# Tuning a nanobody against a SiaC family protein

The nanobody covers a mostly helical surface on a SiaC family regulatory phosphoprotein domain-containing protein from Gammaproteobacteria. This surface combines an acid-rich helix, a second helix bearing a lysine and a phenylalanine, and the loop leading into that second helix.

Target sequence: MKFEKTQRTPLVELSPESCLIKGECYPENIAEWSGPVLESLKQTMVEADSEFKVDIELYYFNSSSAKFLFDFFEFLEGSSEEGKKIRINWRYRAEDDTMQEAGEDFQEDITACEFNLVIVEYPSEEQG

Starting nanobody: EVQLVESGGGLVQAGGSLRLSCVASGITRRLKLMAWYRQPPGNERDWVATIFARITEYADSVKGRFTVSRDNAKNTLYLQMNSLEPEDTATYYCWDYLRDIWGQGTLVTVSS

Modelled complex:
């Protein structure tokens, strides 16, 4: 299942083994965008066997999109408590203090899933 | 058991400033997704600002004049209000999204 990136919403790719969320997230109506995404995640999790990998790489999100992320993680926590082995990688650029702090705040409340803070690097326009 | 208490409201002249506080008690975890709302006299409650970590968002009517912030060690949410206008007169409430609880409000009156 794939939700294509738009100007205001991230790419979401789902398979029985993994979920990728990548890009920016600031839709005008978070419930309207996230409802189908969460439903697809729930259906995919029924098909998942023992392990499920989640990679999240957001460069920007607004406060209403944080509501989606809390719901998303709450569902994953419940699935992990039911026996799935879920690994979440919160991926952020080394210079992005905002995404680092957001990841740390989410990590504080996550106990059943494995939650990793992962620094990523991208080539710069200048070699420095 | 969890309670939010707003303070810092009062009477201020147009162009003035106020700092509102919202103190959370009875909680065992840090504040996460928090918001300020306001209810002008005789009107509905309007969204003002939201904060999660360093991510903030403001209503157009207050952008550039109001700043939301928090102190995690004190479980306190702040709203710094500058360049106040009579239209900012309202009872201001803080809201905790995850717990779905509201404070009882603090009245701000801006005189011309």
């Amino acid at each position: 299942m794939k939700f294509e990136k738009t100007q205001r919403t991230p790419l979401v790719e789902l398979s029985p083994e993994s979920c990728l969320i990548k890009g920016e997230c600031y839709p005008e109506n978070i419930a309207e965008w996230s409802g189908p995404v969460l439903e697809s995640l729930k259906q995919t999790m029924v098909e998942a066997d023992s392990e499920f990998k989640v990679d999240i790489e957001l460069y920007y999100f607004n406060s209403s999109s944080a509501k989606f992320l809390f719901d998303f993680f709450e569902f994953l926590e419940g699935s992990s408590e039911e026996g799935k082995k879920i690994r979440i990688n919160w991926r952020y650029r080394a210079e992005d203090d905002t995404m680092q702090e957001a990841g740390e705040d989410f990590q504080e409340d996550i106990t059943a899933c494995e939650f990793n803070l992962v620094i990523v690097e991208y080539p710069s326009e200048e070699q420095g | 058991e969890v309670q939010l208490v707003e303070s810092g409201g009062g009477l201020v002249q147009a162009g003035g400033s106020l700092r509102l506080s919202c103190v959370a008690s009875g909680i065992t975890r840090r504040l996460k997704l928090m918001a300020w709302y306001r209810q002008p006299p005789g009107n509905e409650r309007d969204w003002v600002a939201t904060i999660f970590a360093r991510i903030t968002e403001y209503a157009d009517s207050v952008k550039g004049r109001f700043t939301v912030s928090r102190d995690n060690a004190k479980n306190t949410l702040y709203l710094q209000m500058n360049s106040l206008e009579p239209e900012d007169t309202a009872t201001y409430y803080c809201w905790d999204y995850l717990r779905d609880i509201w404070g009882q409000g603090t009245l701000v009156t801006v005189s011309s």

Nothing here is measured experimentally: all structures and binding effects are computational predictions. Numbering runs sequentially along each chain and follows no antibody scheme. Each step makes a substitution in the nanobody, or binder, and compares it with the best design so far, called the template.

## Step 1: K32R

The K32R variant's affinity is estimated to be close to that of the template, which is kept. In CDR1, K32 touches target F70, hydrogen-bonds to the D105 backbone and forms salt bridges with E108 and D109. Arginine keeps only the F70 and D109 contacts, but binder R30 picks up the backbone bond and a bridge to D109. The two basic residues seem able to share the work.

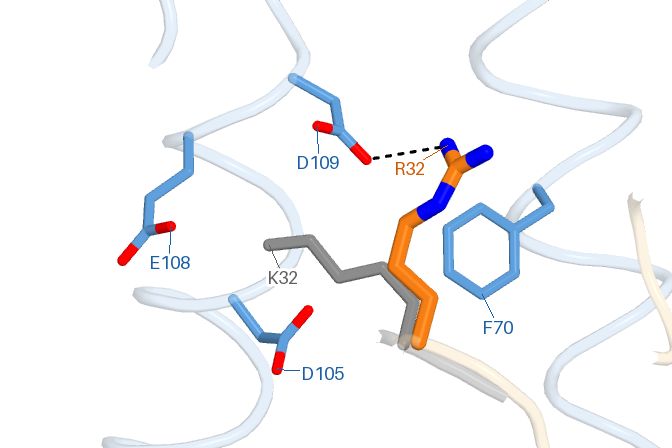
K32R with target F70, D105, E108 and D109, showing the old side chain in gray, the new one in orange and target residues in blue. Only one of the repeated predictions is pictured each time, with dashes for its possible hydrogen bonds; the text counts only contacts that most of the models share.

## Step 2: R30L

Once R30L is introduced, the predicted interaction weakens, so the template stands. R30, also in CDR1, forms salt bridges with target D105 and E108, whereas leucine finds no lasting contact. A hydrocarbon side chain cannot pair with carboxylates, which probably explains the loss.

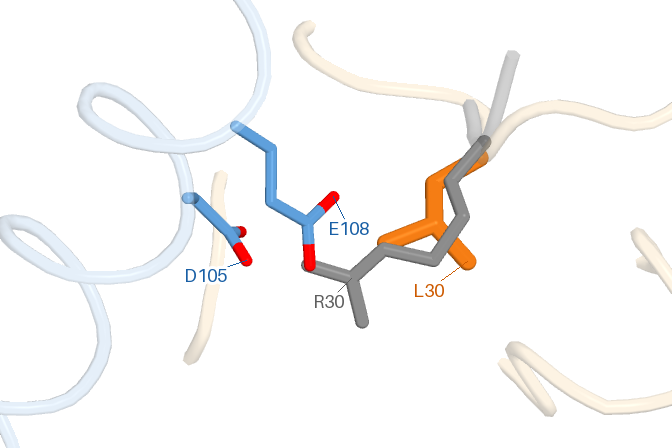
R30L with target D105 and E108.

## Step 3: R54G

Predicted binding after R54G is about the same, and arginine stays. In CDR2, R54 lies against target T98 and E101 and forms a salt bridge with the latter. Glycine only grazes E101, but the binder's framework residue R70 now pairs with that glutamate, perhaps compensating.

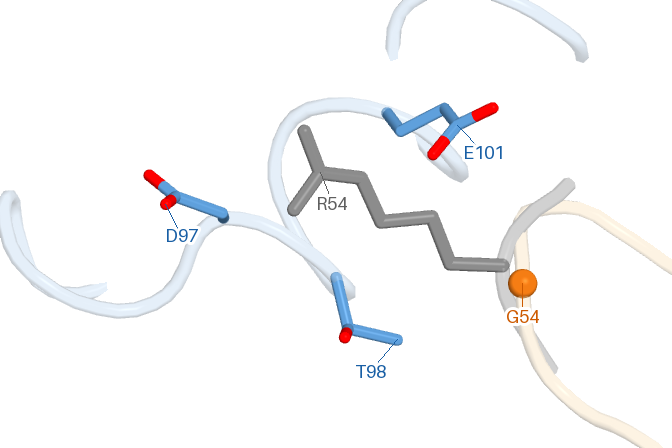
R54G with target D97, T98 and E101.

## Step 4: Y97E

Once Y97E is made, the modelled interaction is strengthened, and this variant becomes the template. Both tyrosine and glutamate at this CDR3 position rest against target K67. A negative charge near a lysine is plausibly favorable, although no salt bridge appears and the contacts alone do not explain the gain.

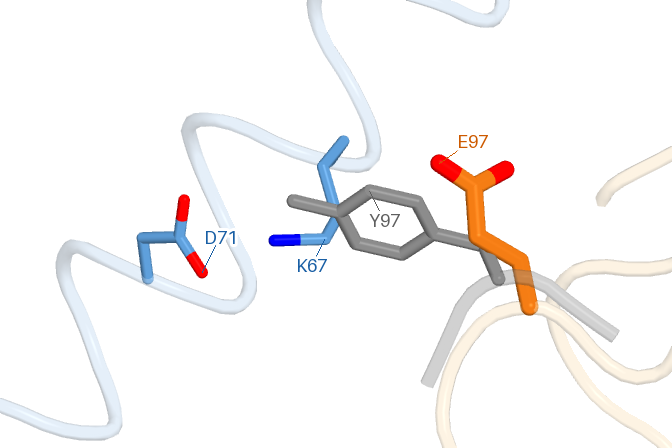
Y97E with target K67 and D71.

## Step 5: A53F

A53F brings a large predicted loss of affinity and is discarded. The small CDR2 alanine sits against target E101 and A102. Phenylalanine reaches F61, F70, A102, D105 and F106, all partners of binder F52. That neighbor loses F70, A102 and D105 and shifts toward N62 and S63. The added ring apparently displaces one that already fits well.

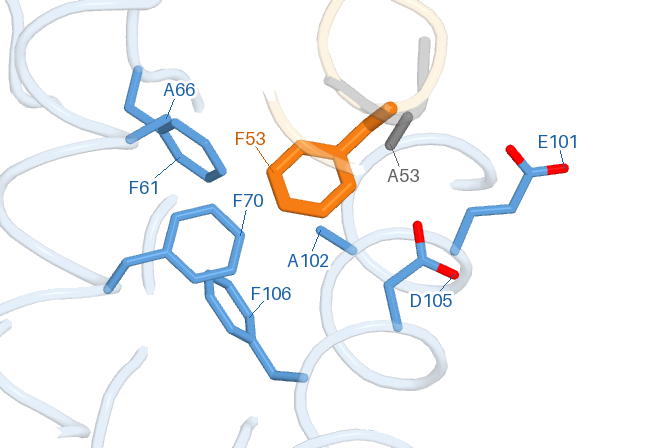
A53F with target F61, F70, A102, D105 and F106.

## Step 6: T50L

The T50L variant's affinity is estimated to be lower than the template's, so threonine remains. T50, in CDR2, touches target S63, and leucine extends to S64 as well. Binder I55 and E57 gain contacts with these serines, but binder E97 loses target K67. A larger, nonpolar group may fit poorly against this polar spot, despite the added contacts.

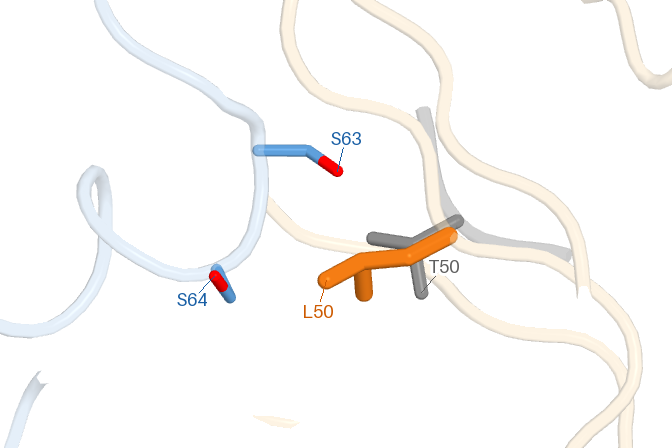
T50L with target S63 and S64.

## Step 7: R54H

Once R54H is introduced, the computed interaction weakens, and the template is unchanged. Histidine still touches target T98, but a hydrogen bond replaces the salt bridge to E101. Since glycine is tolerated, losing the bridge is unlikely to be the whole reason. The rigid ring may also sit awkwardly.

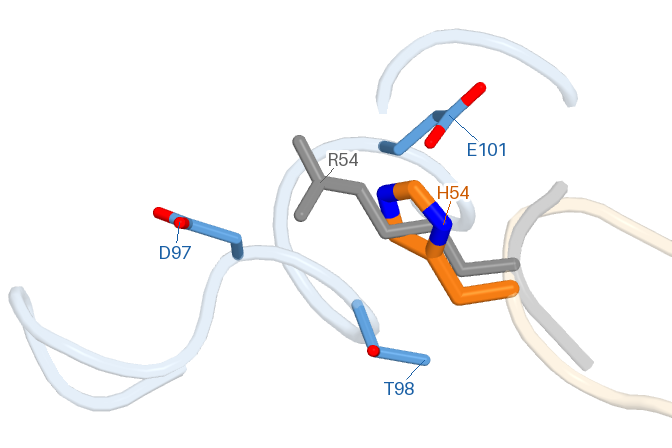
R54H with target D97, T98 and E101.

## Step 8: T56I

Predicted binding after T56I is stronger, making this the new template. Neither side chain at this CDR2 position has a persistent target contact, though binder R54 now also touches target D97. The benefit may come indirectly through the loop's shape, but the contacts leave the cause open.

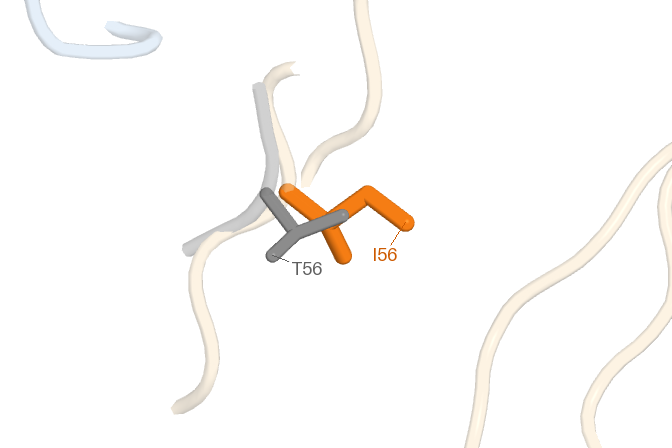
T56I, with no target residue close enough to be drawn.

## Step 9: R54Q

Once R54Q is made, the modelled interaction is roughly preserved, and the template keeps arginine. Glutamine gives up the salt bridge but stays against target T98 and E101, hydrogen-bonding to both and to the D97 backbone. A flexible polar side chain with enough reach can apparently stand in for the charge.

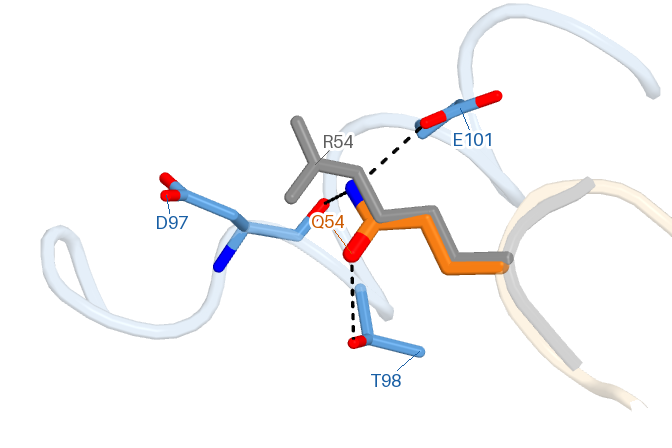
R54Q with target D97, T98 and E101.

## Step 10: R54W

R54W is flagged for a large predicted drop in affinity and is set aside. Tryptophan touches target T98 and hydrogen-bonds to E101, but lacks arginine's salt bridge and D97 contact. Elsewhere, binder I55 loses target T98, binder R70 loses its bridge to D105, and binder L98 loses K67. Such scattered losses suggest that the bulky ring disturbs how the nanobody sits.

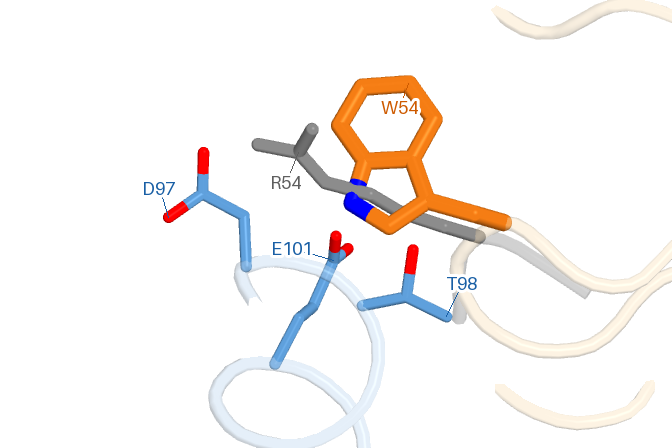
R54W with target D97, T98 and E101.

## Step 11: E57D

The E57D variant's affinity is estimated to be higher than the template's, and it takes over that role. In CDR2, E57 touches target N62 and S63, hydrogen-bonding to the serine's side chain and backbone. Aspartate drops N62 but keeps the S63 contacts. The shorter side chain may hold its carboxylate in place with less freedom to lose on binding.

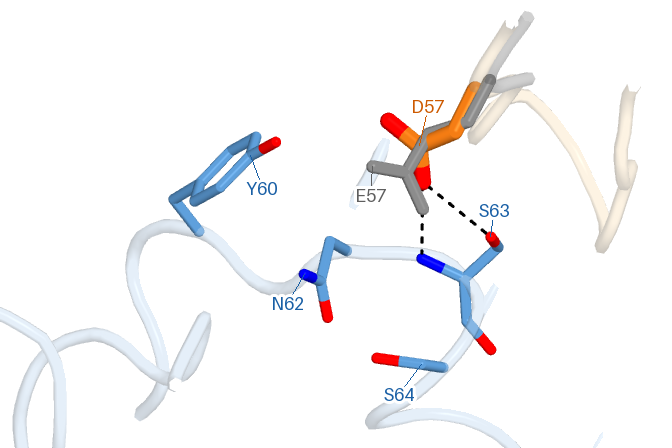
E57D with target Y60, N62, S63 and S64.

## Step 12: R54N

Once R54N is introduced, the predicted interaction weakens, so arginine stays. Asparagine keeps only a hydrogen bond to target E101, losing D97 and T98. Binder A53 also loses E101, while K32 gains a bridge to D105. Asparagine may be too short to bond as glutamine does, and binder R70 gains no bridge to E101 as it does with glycine.

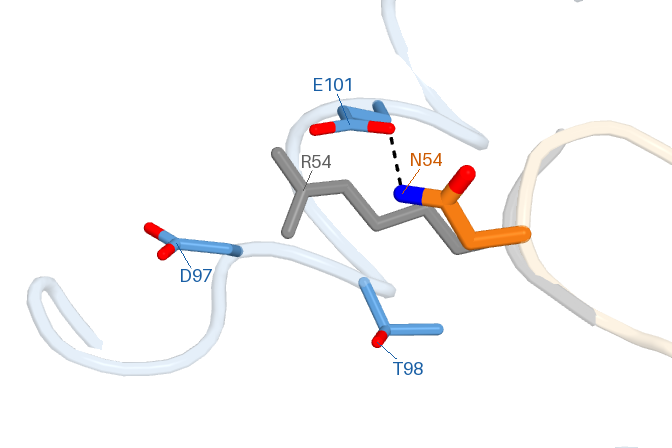
R54N with target D97, T98 and E101.

## Step 13: T50I

Predicted binding after T50I is weaker, and the substitution is dropped. Isoleucine touches target S63 just as threonine does, so the contacts offer no explanation. Like leucine, it adds bulk and removes a hydroxyl, suggesting a preference for something small or polar here.

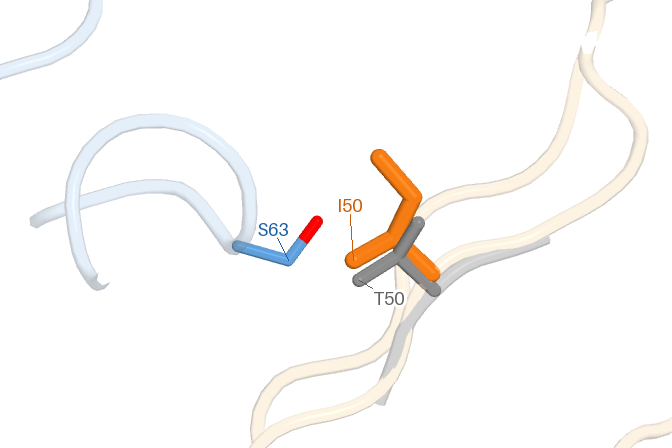
T50I with target S63.

## Step 14: R29K

Once R29K is made, the computed interaction is essentially preserved, and the template stands. Lysine loses arginine's close packing against target D109 but keeps the salt bridge. At this CDR1 position, charge probably matters more than the group carrying it.

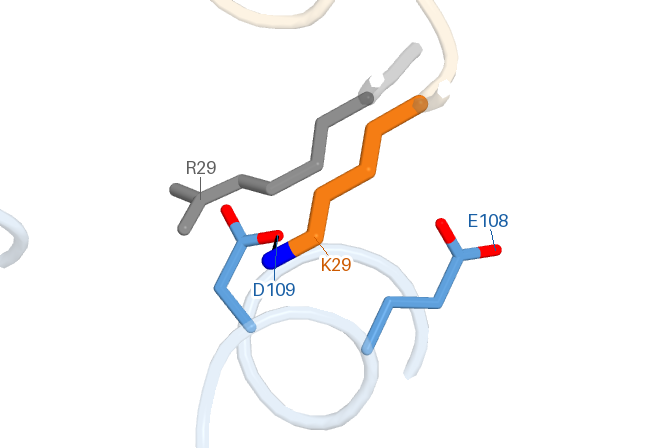
R29K with target E108 and D109.

## Step 15: D57T

D57T carries a large predicted affinity loss, so aspartate is retained. Threonine still hydrogen-bonds to the side chain and backbone of target S63, but no longer packs against it. That modest change hardly accounts for the drop. Since glutamate and aspartate both serve here, the carboxylate may be what counts, as charged acceptors often form stronger hydrogen bonds.

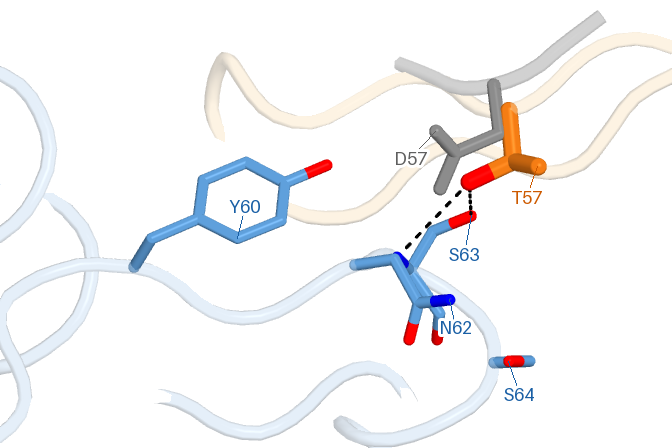
D57T with target Y60, N62, S63 and S64.

## Step 16: F52V

The F52V variant's affinity is estimated to be far below the template's, and it is discarded. The CDR2 phenylalanine nestles among target F61, A66, F70, A102, D105 and F106. Valine reaches only S63 and A66, and binder A53 gains just A102. The smaller side chain probably leaves this largely hydrophobic pocket underfilled.

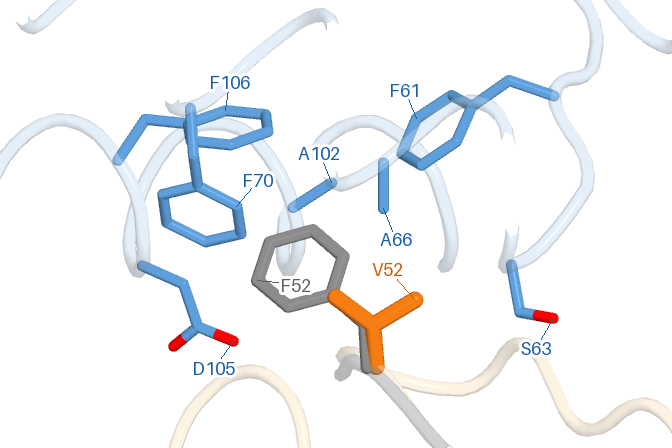
F52V with target F61, A66, F70, A102 and F106.

## Step 17: I55L

Once I55L is introduced, the modelled interaction weakens, and isoleucine stays. In CDR2, I55 lies against target F61, N62 and T98, while leucine trades N62 for S63. Binder T50 gains a backbone hydrogen bond to S63, but D57 no longer packs against that serine. The two side chains are isomers, so branching is the likely difference.

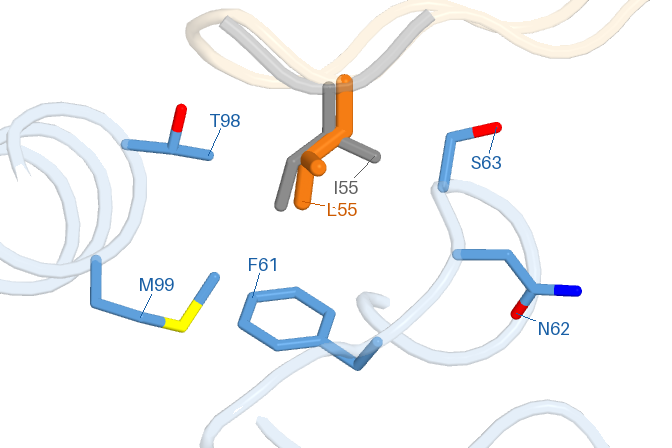
I55L with target F61, N62, S63 and T98.

## What this target wants from a binder

The best design carries Y97E, T56I and E57D. It is predicted to bind far better than the starting nanobody, with a confidently modelled interface.

Final nanobody: EVQLVESGGGLVQAGGSLRLSCVASGITRRLKLMAWYRQPPGNERDWVATIFARIIDYADSVKGRFTVSRDNAKNTLYLQMNSLEPEDTATYYCWDELRDIWGQGTLVTVSS

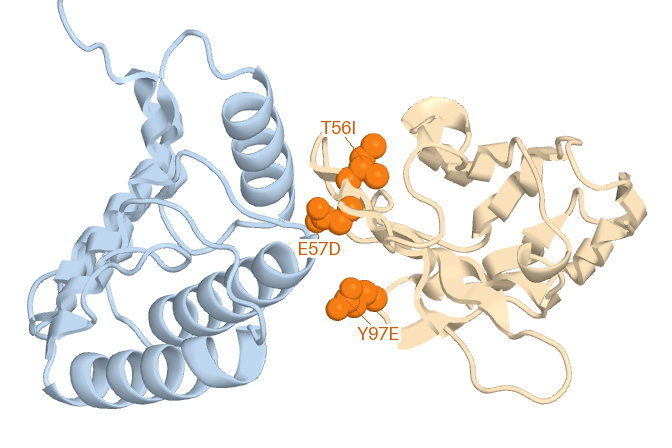
The final complex, with the target in pale blue, the binder in pale orange and side chains that differ from the start as orange spheres.

The predictions favor an aromatic anchor at binder position 52, filling the pocket lined by target F61, F70 and F106, with a small alanine beside it at 53. Near target S63, they favor threonine at binder position 50, isoleucine at 55 and an acid, preferably aspartate, at 57. Glutamate at binder position 97, facing target K67, and isoleucine at 56 also help, for less certain reasons.

Opposite target D105, E108 and D109, the models favor basic CDR1 residues: arginine at 30, and lysine or arginine at 29 and 32. Binder position 54 accepts arginine, glutamine or glycine, but fares worse with histidine, asparagine and especially tryptophan.

The predictions argue against shrinking or crowding the anchor, placing larger hydrophobic groups at 50, and removing the charge at 30 or 57.